A phenylalanine on a β-strand lay in the middle of the site, with a binder helix resting across its ring. It belonged to the target, the KH-like domain of the GTPase Der from Finegoldia magna, and the binder was an 87-residue minibinder. All structures and binding outcomes here were estimated by computation, and none has been measured.

Target sequence: MRISTGVLNDVISKAVLLNPPPSDKGVRLKIFYITQIEARPPKFLVFINRNDLMHFSYQRYIENQLRENFSFEGVPLQFEFKTRG

Starting binder: MTAEEIIKNAKGFSKKELLEAVRELVKKAAEEKDTPEDKLTEAVWYVEDLKETRFGGGNFDAELLAEVNAIKDAEVDKLADEIEAEQ

Modelled complex:
């Protein structure tokens, strides 16, 4: 199953509002965009401001939000992070 | 008048003209890359940069921003389909 990009971003935007990522030295992780590029297994490209701000605990939070909103039972979710440059 | 010129002088053009220029520029930016994943990545960053520089912090019509995002989503979904087809 590949989720449409618009639906995916709606879910992620709400997840970030409910539980904003922590600041690190006055800089907060910003997630600009997410899209799914593979279905078996599901793989997501996540567009962020800095790789070193995506802590494992926050990535797990995002993964849990995806699993609460979509049927990914029994499969690992893969994330690849993109920054400007 | 080129799409680049329209975007530089955005307030002088209709929404329709702006959106057609955005659509053309997103595709042009993506075509500078070789693989569908690199094209997708470039399209996303191009639109995010455009929103920061030309549409500046919510000073523009929310409907215009929503339509710019829809252009981004459409190009990204098309390129994601191409990535999956290569698998």
């Amino acid at each position: 199953m590949r989720i449409s990009t618009g639906v995916l971003n709606d879910v992620i935007s709400k997840a970030v509002l409910l539980n904003p990522p922590p600041s690190d030295k006055g800089v907060r992780l910003k997630i600009f965009y997410i899209t799914q590029i593979e279905a078996r297994p599901p793989k997501f490209l996540v567009f962020i401001n800095r790789n070193d701000l995506m802590h494992f605990s926050y990535q797990r939070y995002i993964e849990n939000q995806l699993r609460e909103n979509f049927s990914f039972e029994g499969v690992p979710l893969q994330f690849e992070f993109k920054t400007r440059g | 008048m080129t799409a680049e010129e329209i975007i530089k002088n955005a307030k002088g053009f209709s929404k329709k003209e702006l959106l057609e220029a955005v659509r053309e520029l997103v595709k042009k930016a993506a075509e500078e890359k070789d693989t569908p994943e690199d094209k997708l990545t470039e399209a996303v960053w191009y639109v995010e940069d455009l929103k920061e520089t030309r549409f500046g912090g919510g000073n523009f019509d929310a409907e215009l921003l929503a339509e710019v995002n829809a252009i981004k989503d459409a190009e990204v979904d098309k390129l994601a389909d191409e990535i999956e087809a290569e698998q």

That phenylalanine, Phe47, shared a largely hydrophobic face of the target with Phe32, Tyr33, Thr35, Ile37 and Leu45. The binder's third helix covered Phe47 and formed salt bridges with target Lys82 and Arg84. Its fourth helix ran past target Tyr33 and Ile37 and reached Arg2 and Thr5. Each mutant was built on and compared with the best design so far, called the template, which at first was the starting binder.

Introducing Glu37Tyr into the binder decreased its predicted affinity for the target. The glutamate, in the third helix, had rested against target Leu45 and paired with Lys82, although it sat near the like charge of Glu80. Tyrosine contacted target Ile37 and Leu45 and hydrogen-bonded to Glu80, but gave up the salt bridge. Elsewhere some contacts formed, while binder Trp45 lost its hydrogen bond to the backbone of target Thr83 and binder Asp77 its pairing with target Arg2. The losses apparently outweighed the gains, and the template was kept.

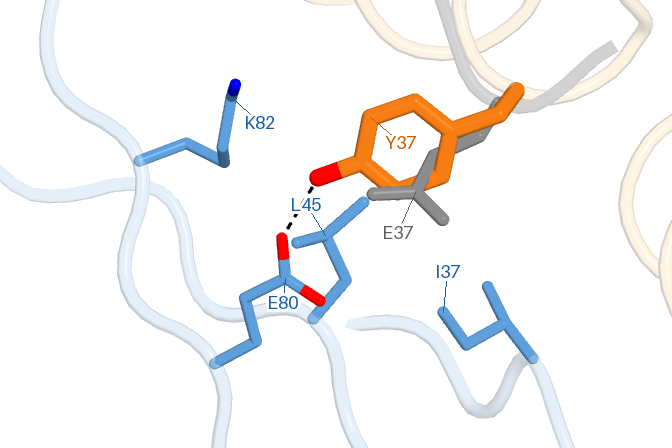
Glu37Tyr, with the old side chain in gray, the new one in orange, and target Ile37, Leu45, Glu80 and Lys82 in blue. The close-ups each come from a single predicted structure, whose polar contacts are dashed; a bond that most other predictions lack is treated as absent in the text.

For Glu37Leu, the binding outlook was likely neutral. Leucine only grazed the nearby target side chains, and the Trp45 hydrogen bond from the binder lapsed again. Removing the charge ended both the attraction to target Lys82 and the repulsion from Glu80, which may have roughly cancelled. That also suggested the missing Lys82 salt bridge was not the whole explanation for tyrosine's result. Glutamate stayed.

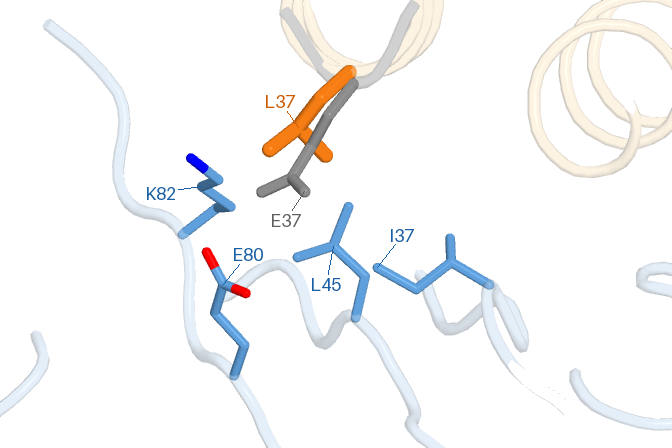
Glu37Leu beside target Ile37, Leu45, Glu80 and Lys82.

Taken alone, the Thr41Met mutant was predicted to bind less tightly than the template. Both side chains, projecting from the third helix, lay against target Phe47 and Lys82, so the extra length brought no new partner. Meanwhile the binder lost the Trp45 hydrogen bond, the Asp77 salt bridge and the packing of its Asp73 against target Tyr33. Methionine may have been too bulky to let the helices settle, and it was dropped.

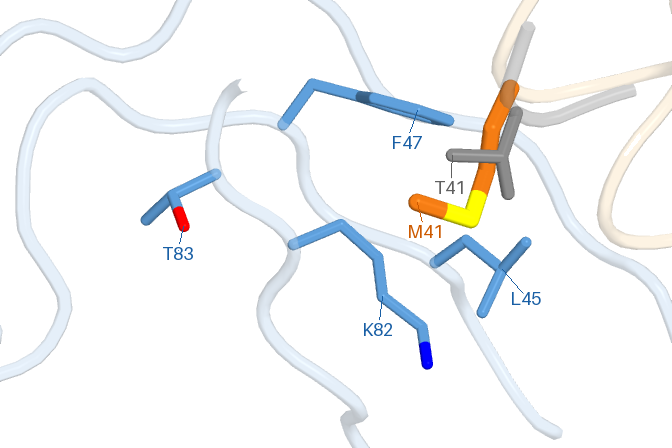
Thr41Met among target Leu45, Phe47, Lys82 and Thr83.

Grafting Val44Trp and Val76Tyr onto the template greatly loosened its modelled grip on the target. Binder Val44, in the third helix, had sat against target Tyr33 and Phe47, and binder Val76, in the fourth, against target Tyr33 and Thr35. The mutant could not be placed reliably on the target, so its contacts were unknown. Large rings probably overfilled a space suited to valines, though neither change could be blamed separately. Both valines remained.

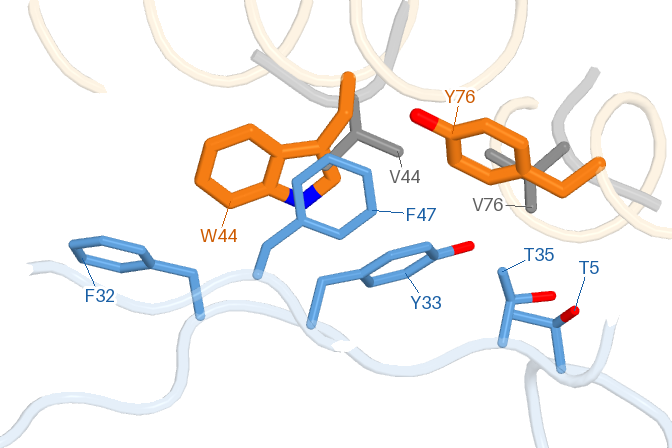
Val44Trp and Val76Tyr with target Thr5, Phe32, Tyr33, Thr35 and Phe47.

With Asp73Leu and Asp81Tyr, both in the fourth helix, predicted binding suffered. Binder Asp73 had leaned on target Tyr33 and hydrogen-bonded to it, whereas leucine, which has no polar side-chain atoms, met Thr5 instead. Binder Asp81 had formed a salt bridge with target Arg2, which tyrosine hardly reached. Among other shifts, binder Asp77 also let go of that arginine. Either lost polar interaction at the changed positions could have mattered, and neither change was kept.

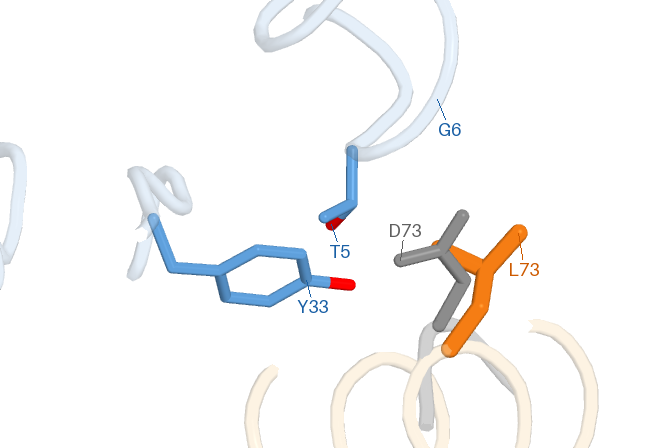
Asp73Leu near target Thr5, Gly6 and Tyr33.

The binder carrying Leu65Asp and Asp73Asn slightly outperformed the template in predicted binding. Position 65, in the fourth helix, had no lasting contact with the target as either residue. Asparagine at 73 preserved both the packing and the hydrogen bond with target Tyr33, as its similar shape and polar amide would allow. The contacts did not explain the small gain, but both changes entered the template.

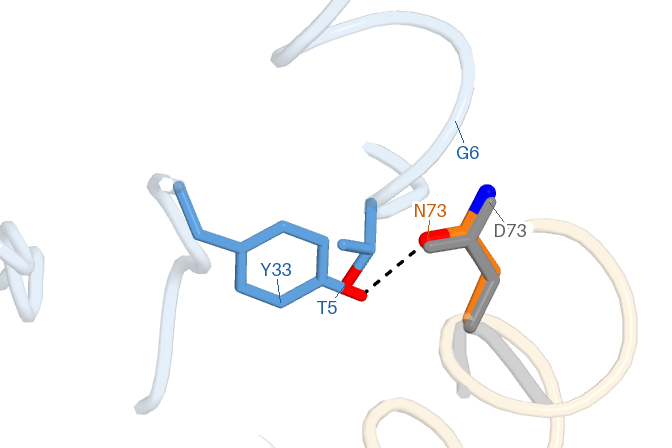
Asp73Asn near target Thr5, Gly6 and Tyr33.

Introducing Asn73Asp into this new template left its computed affinity about the same. The restored aspartate still hydrogen-bonded to target Tyr33, though it no longer packed against it, and binder Gln87 gained a hydrogen bond to target Glu38. Since the binder still carried Asp65, this reversal isolated position 73 and suggested that either small polar residue would serve. The template retained asparagine.

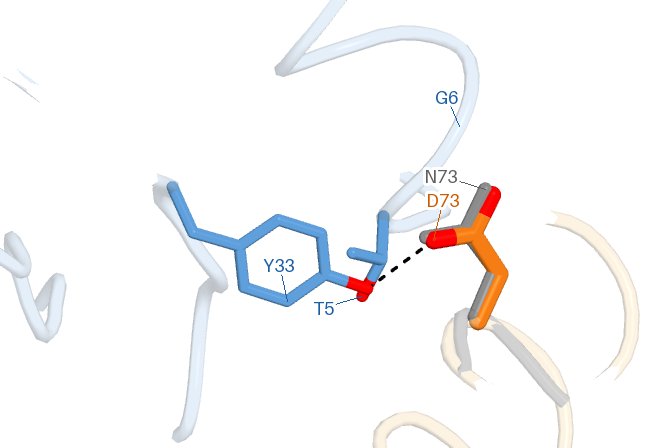
Asn73Asp near target Thr5, Gly6 and Tyr33.

The binding outlook for Glu52Tyr was likely negative. The glutamate, in the third helix, had formed a salt bridge with target Arg84, while tyrosine found no stable partner. Binder Asn73 also stopped packing against target Tyr33. An aromatic ring can stack on an arginine, but here the change seemed to surrender a charge pair with nothing local in return. It was not carried forward.

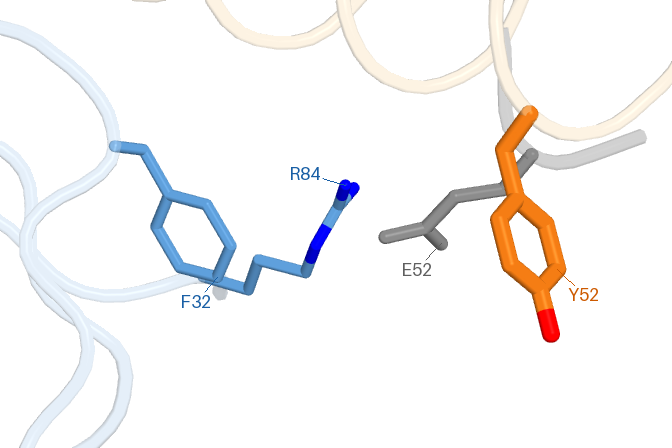
Glu52Tyr with target Phe32 and Arg84.

On its own, Lys72Gln was expected to make the binder hold the target more tightly than the template did. Both residues lay against target Tyr33 from the fourth helix. Next door, binder Asn73 shifted its packing from target Tyr33 to Thr5 while keeping its hydrogen bond, and contacts with target Leu45 and Glu38 faded. Removing a positive charge may have helped at a site bordered by arginines, although the contacts showed no direct repulsion. Gln72 joined the template.

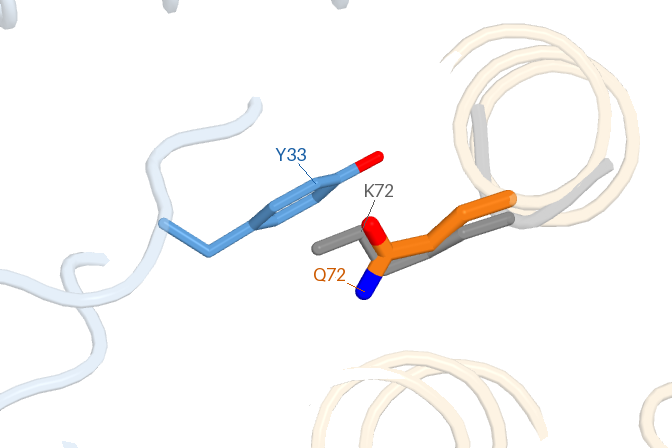
Lys72Gln beside target Tyr33.

Adding Asn73Ile and Gln87Lys to the template loosened its predicted grip. Isoleucine settled against target Thr5 and Gly6 but could not hydrogen-bond to Tyr33. At the binder's C-terminus, where glutamine had only brushed target Glu38, lysine formed a salt bridge with it. The lost hydrogen bond echoed the earlier leucine at 73, though this pair alone could not separate the two effects. Both changes were set aside.

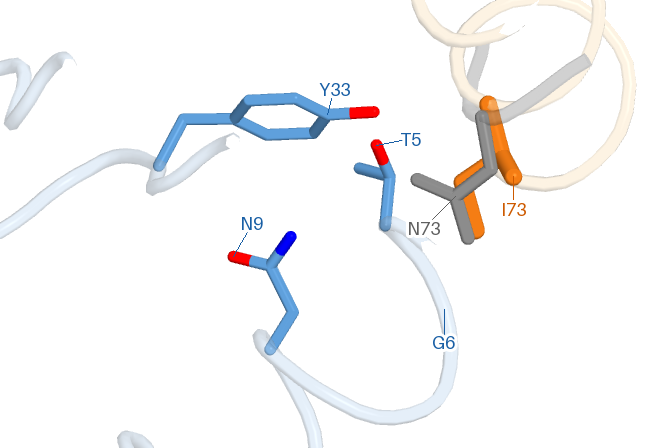
Asn73Ile with target Thr5, Gly6, Asn9 and Tyr33.

As for Gln87Lys by itself, modelled binding was essentially unaffected. This time the lysine made no persistent contact with the target, so its pairing with target Glu38 looked unreliable, as might be expected at a mobile chain end. The neutral result pointed to Asn73Ile as the likelier cause of the previous decline. The template kept Gln87.

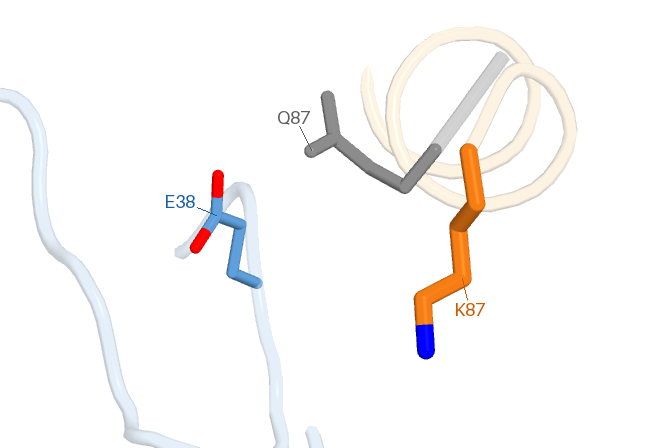
Gln87Lys and target Glu38.

The binder carrying Gln72Ala roughly matched the template in predicted binding. Alanine scarcely reached target Tyr33, where glutamine had rested, while binder Glu37 regained target Leu45 and binder Trp45 picked up target Lys82. Direct packing from position 72 therefore appeared dispensable, or at least easily compensated. Glutamine stayed in place.

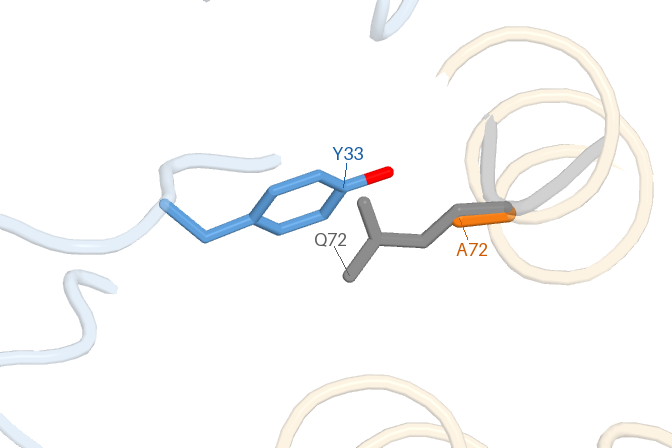
Gln72Ala beside target Tyr33.

Introducing Gln72Val increased the binder's predicted affinity. Like alanine, valine made only glancing contact with target Tyr33, and the same contacts with target Leu45 and Lys82 appeared. Binder Ala80 also came to rest against target Arg2. Valine may have subtly altered how the fourth helix sat, but the contacts did not clearly explain why it did better than alanine. This mutant became the template.

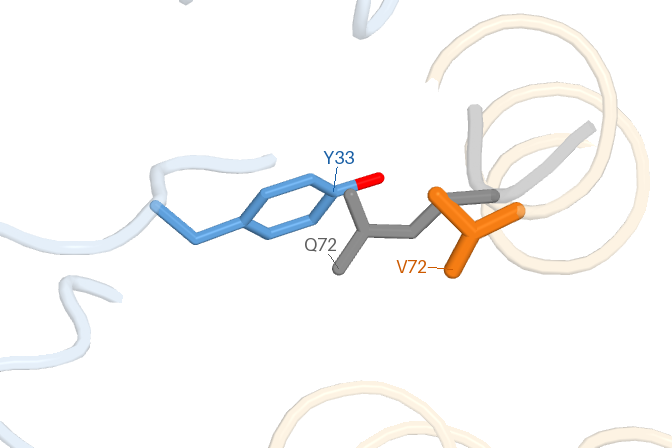
Gln72Val beside target Tyr33.

Grafting Glu48Leu and Asp81Met onto the template left its computed grip about unchanged. Leucine, in the third helix, lay on target Phe32 as glutamate had, and methionine replaced a salt bridge to target Arg2 with packing. Binder Glu52 and Asp77 lost their salt bridges too, while binder Glu84 gained contact with target Glu38 and a hydrogen bond to the backbone of Ala39. The new contacts may have offset the lost charge pairs. Neither change was adopted.

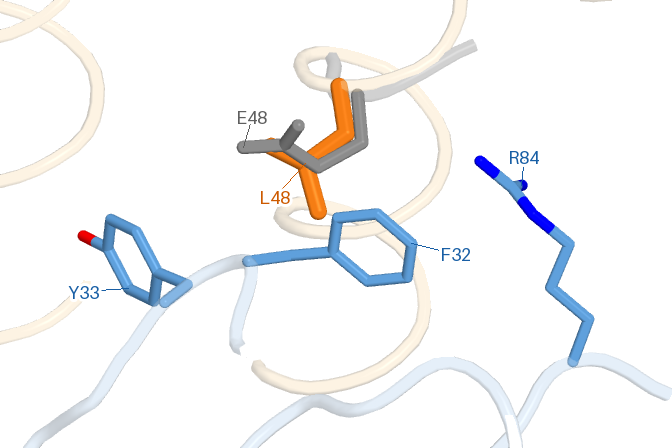
Glu48Leu with target Phe32, Tyr33 and Arg84.

The best design overall was the template that emerged from Gln72Val. It differed from the starting binder by Leu65Asp, Lys72Val and Asp73Asn, had a confidently modelled interface, and was predicted to bind far better than the start.

Final binder: MTAEEIIKNAKGFSKKELLEAVRELVKKAAEEKDTPEDKLTEAVWYVEDLKETRFGGGNFDAELDAEVNAIVNAEVDKLADEIEAEQ

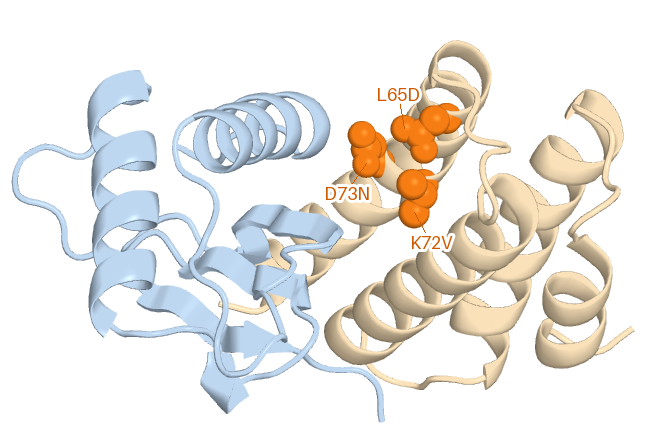
The whole final complex, with the target in pale blue, the binder in pale orange, and the side chains changed by Leu65Asp, Lys72Val and Asp73Asn as orange spheres.

Against this target, the predictions favored a snug hydrophobic center. Binder Leu40, Thr41, Val44 and Trp45 covered target Phe47, binder Val76 met target Tyr33 and Thr35, and binder Ala80 and Ile83 lay on target Ile37. Compact side chains were preferred at binder position 41 and at the 44 and 76 pair. Position 73 did best with asparagine or aspartate, able to hydrogen-bond to target Tyr33, while at 72 valine was favored over glutamine, alanine and lysine despite making little contact.

Around that center, the favored design set acids against the target's basic residues: binder Glu37 against Lys82, binder Asp49 and Glu52 against Arg84, and binder Asp77, Asp81 and Glu84 against Arg2. There was some latitude, since leucine at 37 was tolerated, as was leucine at 48 together with methionine at 81. The predictions argued against adding bulk to the center, putting a hydrophobic side chain at 73, and trading the acids at the rim for tyrosine.